# Substitutions in a nanobody directed at an Smr domain

The binder, a 115-residue nanobody, covered a surface of strands and adjoining loops on an Smr domain-containing protein from Alphaproteobacteria. All structures and binding effects described here were estimated by computation and would need confirming by experiment.

Target sequence: MRKLDLHDLTLEEAYDEFNEFINRAYSDNISKVEVITGKSGQIRREFPYWSENSHQIKYHEMSWHGGSFVIKIEKKF

Starting binder: QLQLVESGGGLVQAGGSMRLSCAASRNVFNYIIGWHRQAPGKQRELVAKISSGSTDYADSVKGRFTISRDNTKNTVYLQMNSLKVEDTAVYYCAAFDLRDREDYWGQGTQVTVSS

This is the structural model for those sequences.
Amino acid sequence: MRKLDLHDLTLEEAYDEFNEFINRAYSDNISKVEVITGKSGQIRREFPYWSENSHQIKYHEMSWHGGSFVIKIEKKF
Amino acid sequence: QLQLVESGGGLVQAGGSMRLSCAASRNVFNYIIGWHRQAPGKQRELVAKISSGSTDYADSVKGRFTISRDNTKNTVYLQMNSLKVEDTAVYYCAAFDLRDREDYWGQGTQVTVSS
């Protein structure tokens, strides 16, 4: 599963990296990806809003450890 | 590679107690450690997790199960009290740390609670 690690980035950097990663996964027809945010902090708090506002994301779920999210990518037609 | 080995499972009567151990191949102080279980025909579920400074439990085991760790032995424990037949499952230890970016899983230990 493709992974993106955002936990050490600034919020602005993380948002840009997130969007690029999701767009690339969508273009490559990748069905699921993981995004590492850490368990706390501003990226962790903002991530659900970023995911919910992306047209390329079907849904997200927090991992059992709480330090990442697993994301279902929409199919490209 | 982090290796995790569970032990302490077996057969126990309902109402009884059992302690599971998860031995790690190296220090896991900075890891998030979780006990999961999978009953026949069901999805694996998180039972308890421990990190630096917090613990969390599934509602079905709160007040009955306690997760703890001994960092001098690189070992994490699950104390299970007031066991019920529905606690019957294979119990798995898992570990995660941001630096490794991987989930590590043990092979599991069977717990069977008889009435």

Numbering is sequential along each chain, with no antibody scheme applied. Initially, the binder's three variable loops (CDRs) and framework met target loop residues H7, G38, K39, W64 and H65, along with K3, D5 and I36. Each design was compared with its parent, the best design up to that point.

## Design 1: I32M, S54R, A95E and L98W

Binder I32 in CDR1 rested against target K39, W64 and H65, and L98 in CDR3 against H7 and G38. Binder S54 and A95 only grazed K39 and W64, respectively. With I32M, S54R, A95E and L98W swapped in, predicted binding ended up far weaker. The binder could not be placed reliably, so added bulk or charge was only a possible cause.

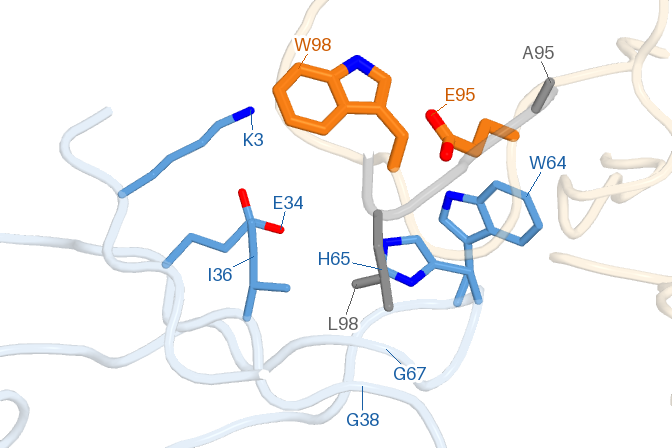
L98W and A95E are overlaid on the parent's pose near target I36, G38, W64 and H65, with old side chains gray, new ones orange and target residues blue. Only one of the repeated predictions is pictured each time, with dashes for its possible hydrogen bonds; the text goes by what most predictions agree on, which may be fewer bonds.

## Design 2: I32Y, I33A, A94M and L98S

Besides changing I32 and L98 again, this design replaced binder A94, which lay against target W64, and I33, which brushed it. Introducing the four substitutions lowered predicted affinity. No dependable binding orientation emerged. The larger tyrosine and methionine may have crowded W64, but neither was tested alone.

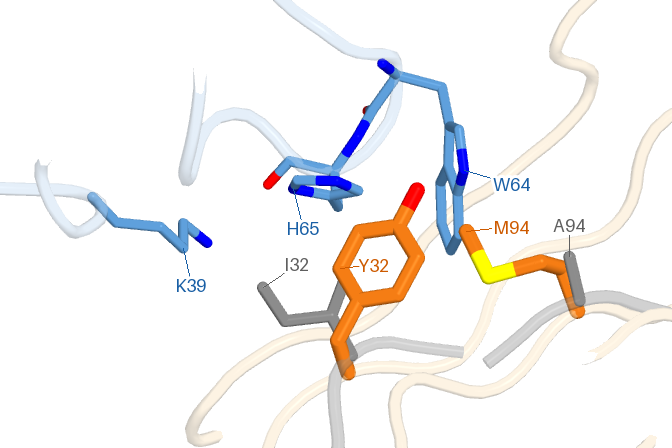
I32Y and A94M are overlaid on the parent's pose beside target K39, W64 and H65.

## Design 3: I33W and L98K

Binder I33 lay at the fringe of target W64, while L98 met H7 and G38. When I33W and L98K were put in, computed affinity fell. The modelled complex was too uncertain to show whether the large ring or the positive charge was responsible.

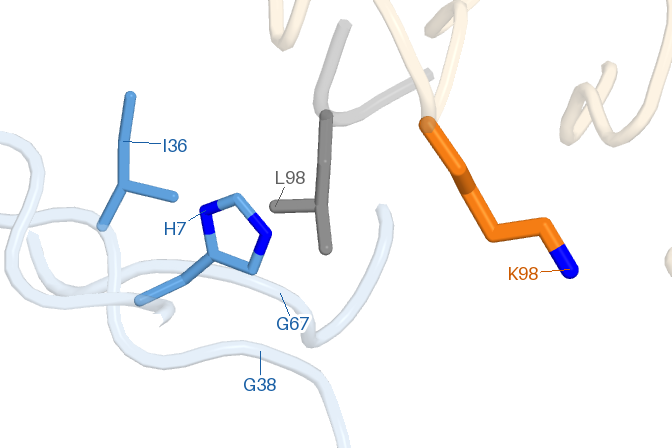
L98K is shown with target H7, I36, G38 and G67.

## Design 4: I32V, F96W, R101M and D103E

Binder I32 touched target K39, W64 and H65. In CDR3, F96 lay against W64 and H65, and D103 hydrogen-bonded to W64. Binder R101 contacted I36, formed a salt bridge with D5 and made a backbone hydrogen bond to K3. Swapping in all four substitutions gave a stronger predicted binder, which became the parent.

Binder W96 spanned target K39, W64, H65 and G67 and hydrogen-bonded to H65. M101 gave up the polar links to lie along H7, I36 and G38. V32 and E103 kept their predecessors' contacts, although E103 sat near the like-charged target E34. Binder L46 also reached W64, and L98 shifted from H7 and G38 to K39. Broader packing plausibly outweighed the lost salt bridge, but no single substitution could be credited.

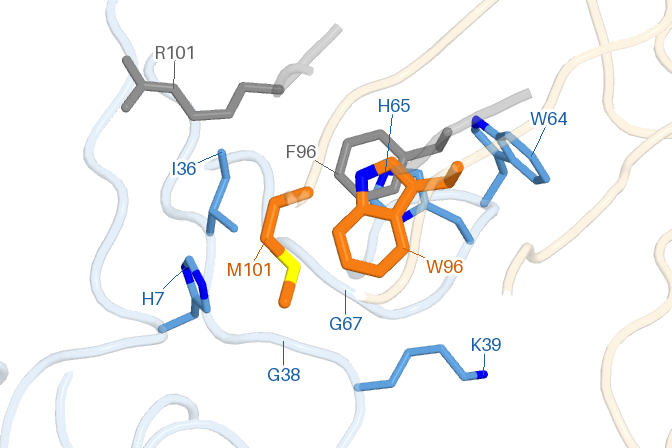
F96W and R101M are shown among target H7, I36, K39, W64 and H65.

## Design 5: K49Q

Binder K49 in CDR2 donated a hydrogen bond to the backbone of target W64. Introducing K49Q lowered predicted affinity. Glutamine only skimmed W64 and H65, suggesting that the shorter, neutral side chain could not sustain that bond.

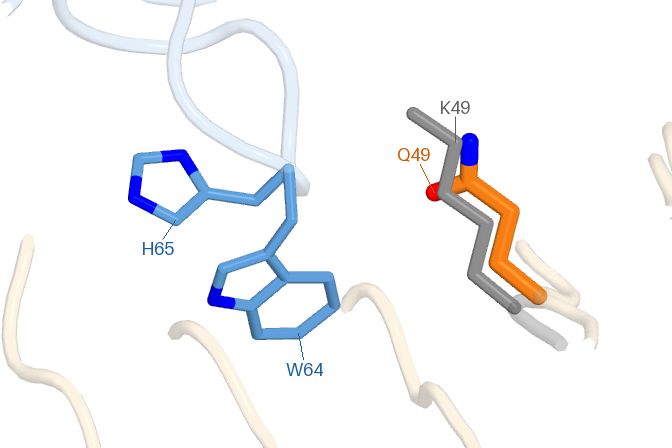
K49Q is shown beside target W64 and H65.

## Design 6: S51D

Binder S51 in CDR2 had originally hydrogen-bonded to target K39, but hardly reached it in the parent. When S51D was put in, modelled affinity rose, and the substitution was carried forward. Aspartate formed a salt bridge with K39, so charge pairing was the likely source of the gain.

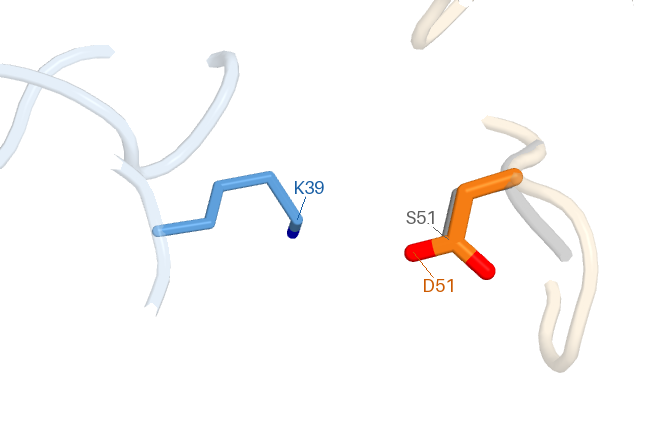
S51D is shown beside target K39.

## Design 7: I33V

Binder I33 made only marginal contact with target W64. With I33V swapped in, the design was predicted to bind much like the parent, which was retained. Valine was equally peripheral, so the missing methyl group probably contributed little.

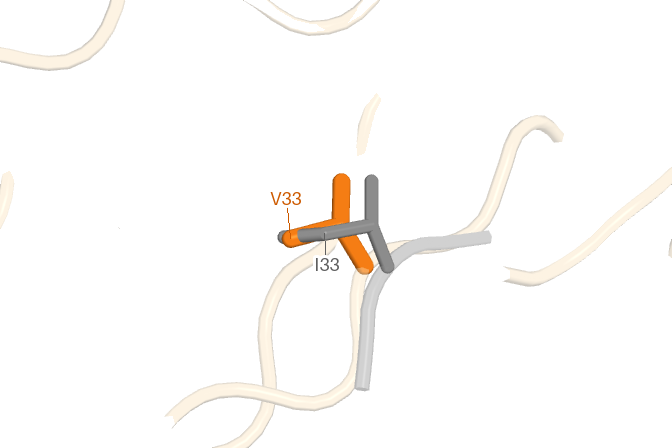
I33V is shown with no target residue near enough to draw.

## Design 8: G34L

Binder G34 in CDR1 sat just within reach of target W64. Introducing G34L sharply lowered predicted affinity. No reliable complex was obtained. Leucine may have filled space needed by W64, or strained a backbone suited to glycine.

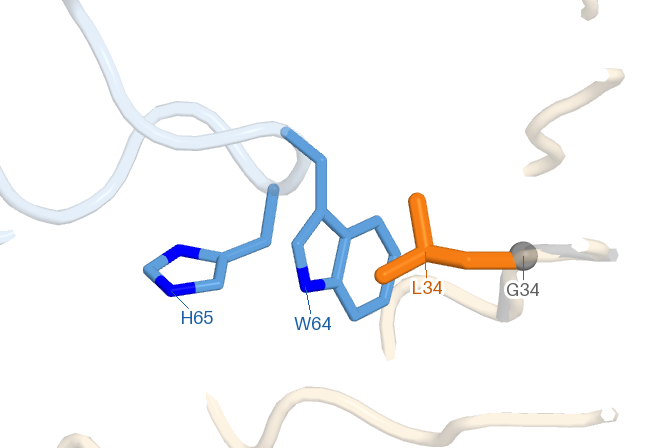
G34L is overlaid on the parent's pose near target W64 and H65.

## Design 9: W96Y

Binder W96 contacted target K39, W64, H65 and G67, with a hydrogen bond to H65. When W96Y was put in, computed affinity fell. Tyrosine still met W64 and H65 but lost K39, G67 and the hydrogen bond, probably because its smaller ring could not span both target loops.

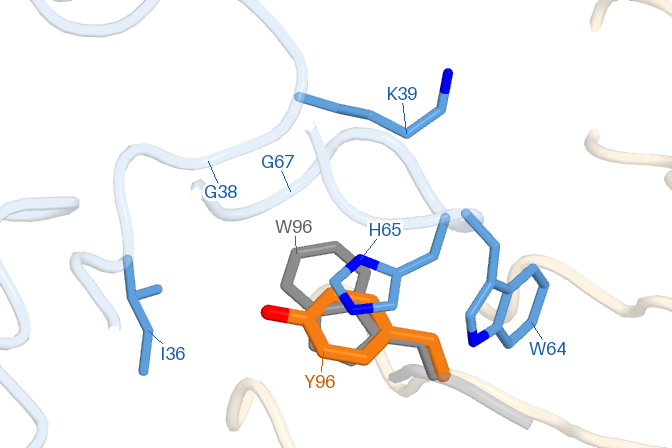
W96Y is shown among target K39, W64, H65 and G67.

## Design 10: V28T, N30S, W96F and M101G

Binder V28 and N30 had no lasting target contact, whereas W96 bridged the K39 and W64 loops and M101 covered H7, I36 and G38. Swapping in the four substitutions left a weaker predicted binder.

T28 and S30 stayed off the interface. F96 lost K39 and the hydrogen bond to H65, and G101 merely grazed K3 and I36. Reduced CDR3 packing was the likely cause, although the individual effects were not separated.

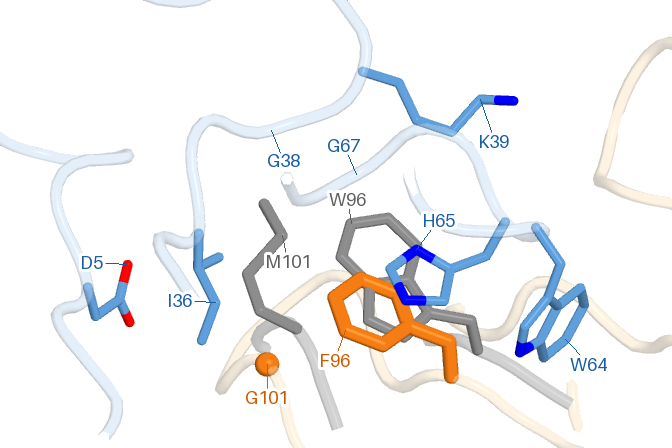
W96F and M101G are shown with target D5, I36, K39, W64 and H65.

## Design 11: L98D

Binder L98 leaned against target K39. Introducing L98D kept predicted affinity about level, and the parent stayed unchanged. Aspartate contacted G38 and K39 and hydrogen-bonded to the K39 backbone. Binder E103 gained packing and a hydrogen bond with H65, while W96 lost contact with W64. These gains and losses may have cancelled.

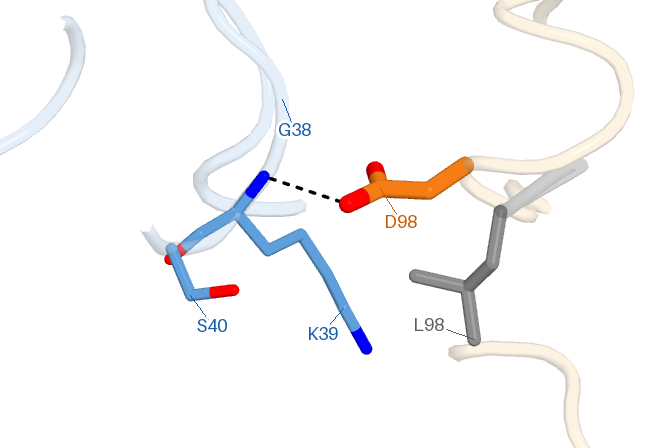
L98D is shown beside target G38, K39 and S40.

## Design 12: F29A, I33V, W96F and L98D

Binder F29 had no persistent target contact, I33 brushed W64, W96 spanned the two target loops, and L98 touched K39. When the four substitutions were put in, modelled affinity roughly held, and none was carried forward.

A29 and V33 remained peripheral, while F96 met K39, H65 and G67. Binder D98 and E103 formed the same new bonds as in design 11. Phenylalanine thus appeared tolerable at 96 in this setting, perhaps because D98 and M101 supported the loop.

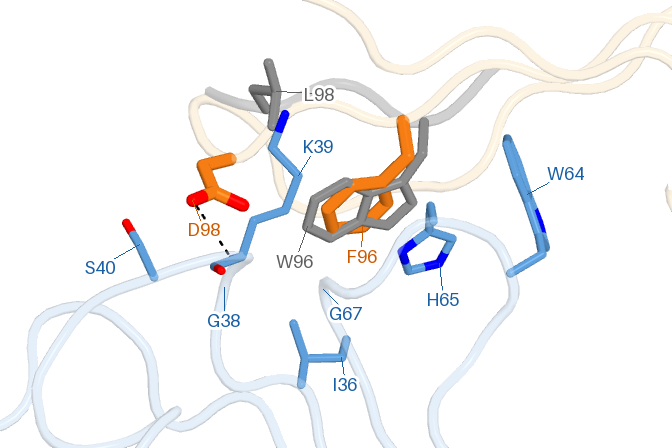
W96F and L98D are shown among target G38, K39, W64, H65 and G67.

## Design 13: F29S

Binder F29 in CDR1 lay outside the stable interface. With F29S swapped in, expected binding ended up much like that of the parent, which was kept. Serine did not engage the target either, suggesting that the ring was dispensable.

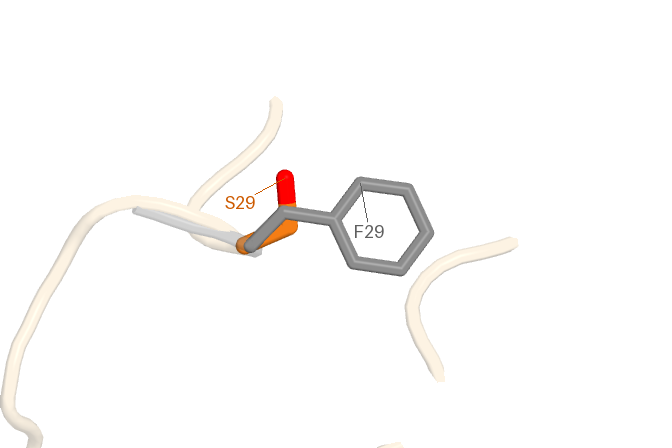
F29S is shown with no target residue within drawing range.

## Design 14: D51L

Binder D51 formed the salt bridge with target K39. Introducing D51L lowered predicted affinity. Leucine still touched K39 but could not pair with its charge, supporting an electrostatic role for this position.

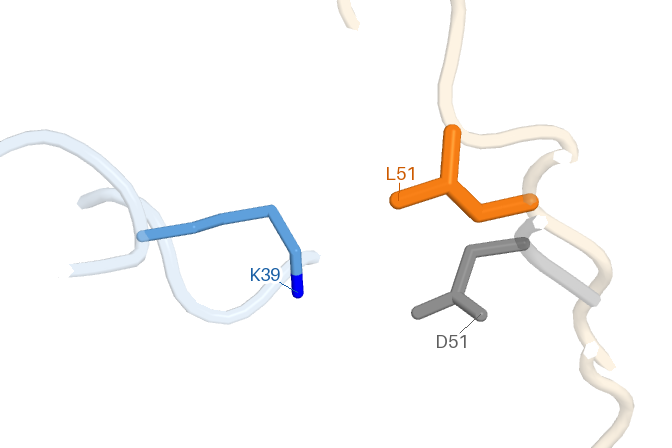
D51L is shown beside target K39.

## Design 15: V32F

In the parent, binder V32 nestled against target K39 and H65. When V32F was put in, computed affinity fell steeply. Phenylalanine retained only the K39 contact, and binder D51 lost its salt bridge. The bulky ring may have pushed the lysine away from its partner.

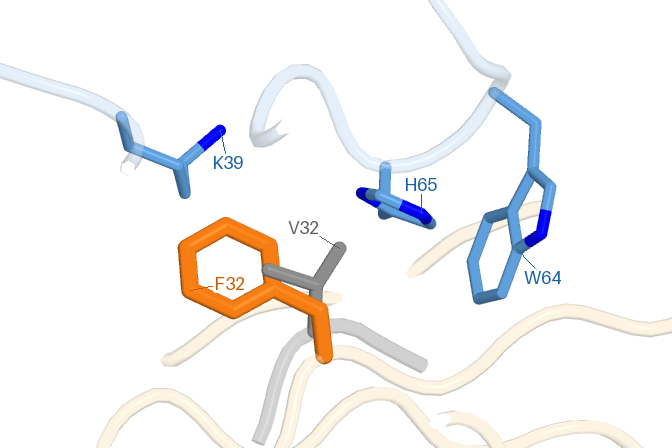
V32F is shown with target K39, W64 and H65.

## Design 16: Y31L and L98D

Binder Y31 in CDR1 had no sustained target contact, and L98 rested on K39. Swapping in Y31L and L98D gave a far stronger predicted binder, and both were retained.

The contact changes of design 11 recurred, and binder K49 additionally settled against W64. Because L98D alone had been neutral, the gain pointed to Y31L, by itself or together with L98D. However, L31 also stayed off the target, so its contacts did not explain the result. An indirect effect on CDR1 shape was one possibility.

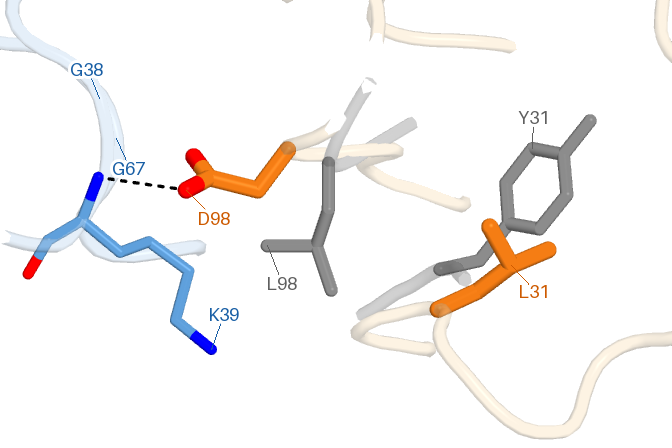
L98D and Y31L are shown with target G38, K39 and G67.

## The final design and the target's preferences

Design 16 was the best overall, with a confidently modelled interface and far better predicted binding than the start. It carried Y31L, I32V, S51D, F96W, L98D, R101M and D103E.

Final binder: QLQLVESGGGLVQAGGSMRLSCAASRNVFNLVIGWHRQAPGKQRELVAKIDSGSTDYADSVKGRFTISRDNTKNTVYLQMNSLKVEDTAVYYCAAWDDRDMEEYWGQGTQVTVSS

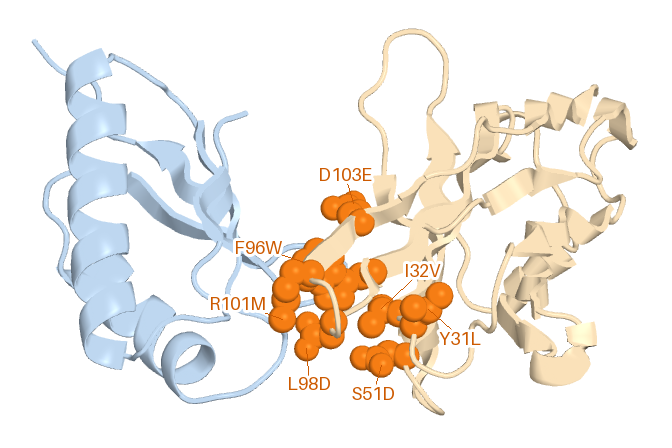
The final complex is shown with the target pale blue, the binder pale orange and side chains that differ from the start as orange spheres.

The predictions favored surrounding target W64 with binder V32, H36, L46 and A94, with lysine at 49 bonding to its backbone and E103 bonding to both W64 and H65. Target K39 was best served by an acidic side chain at 51 and a compact hydrophobic one at 32. In CDR3, the favored combination was a broad aromatic at 96, preferably tryptophan, and methionine at 101 across target H7, I36 and G38. Aspartate at 98 bonded to the K39 backbone, but accompanied a predicted gain only alongside leucine at 31.

Smaller residues were tolerated at binder position 29, as was valine at 33. The predictions argued against bulk at 32 or 34, removing the charge at 49 or 51, tyrosine at 96, and trimming 96 and 101 together.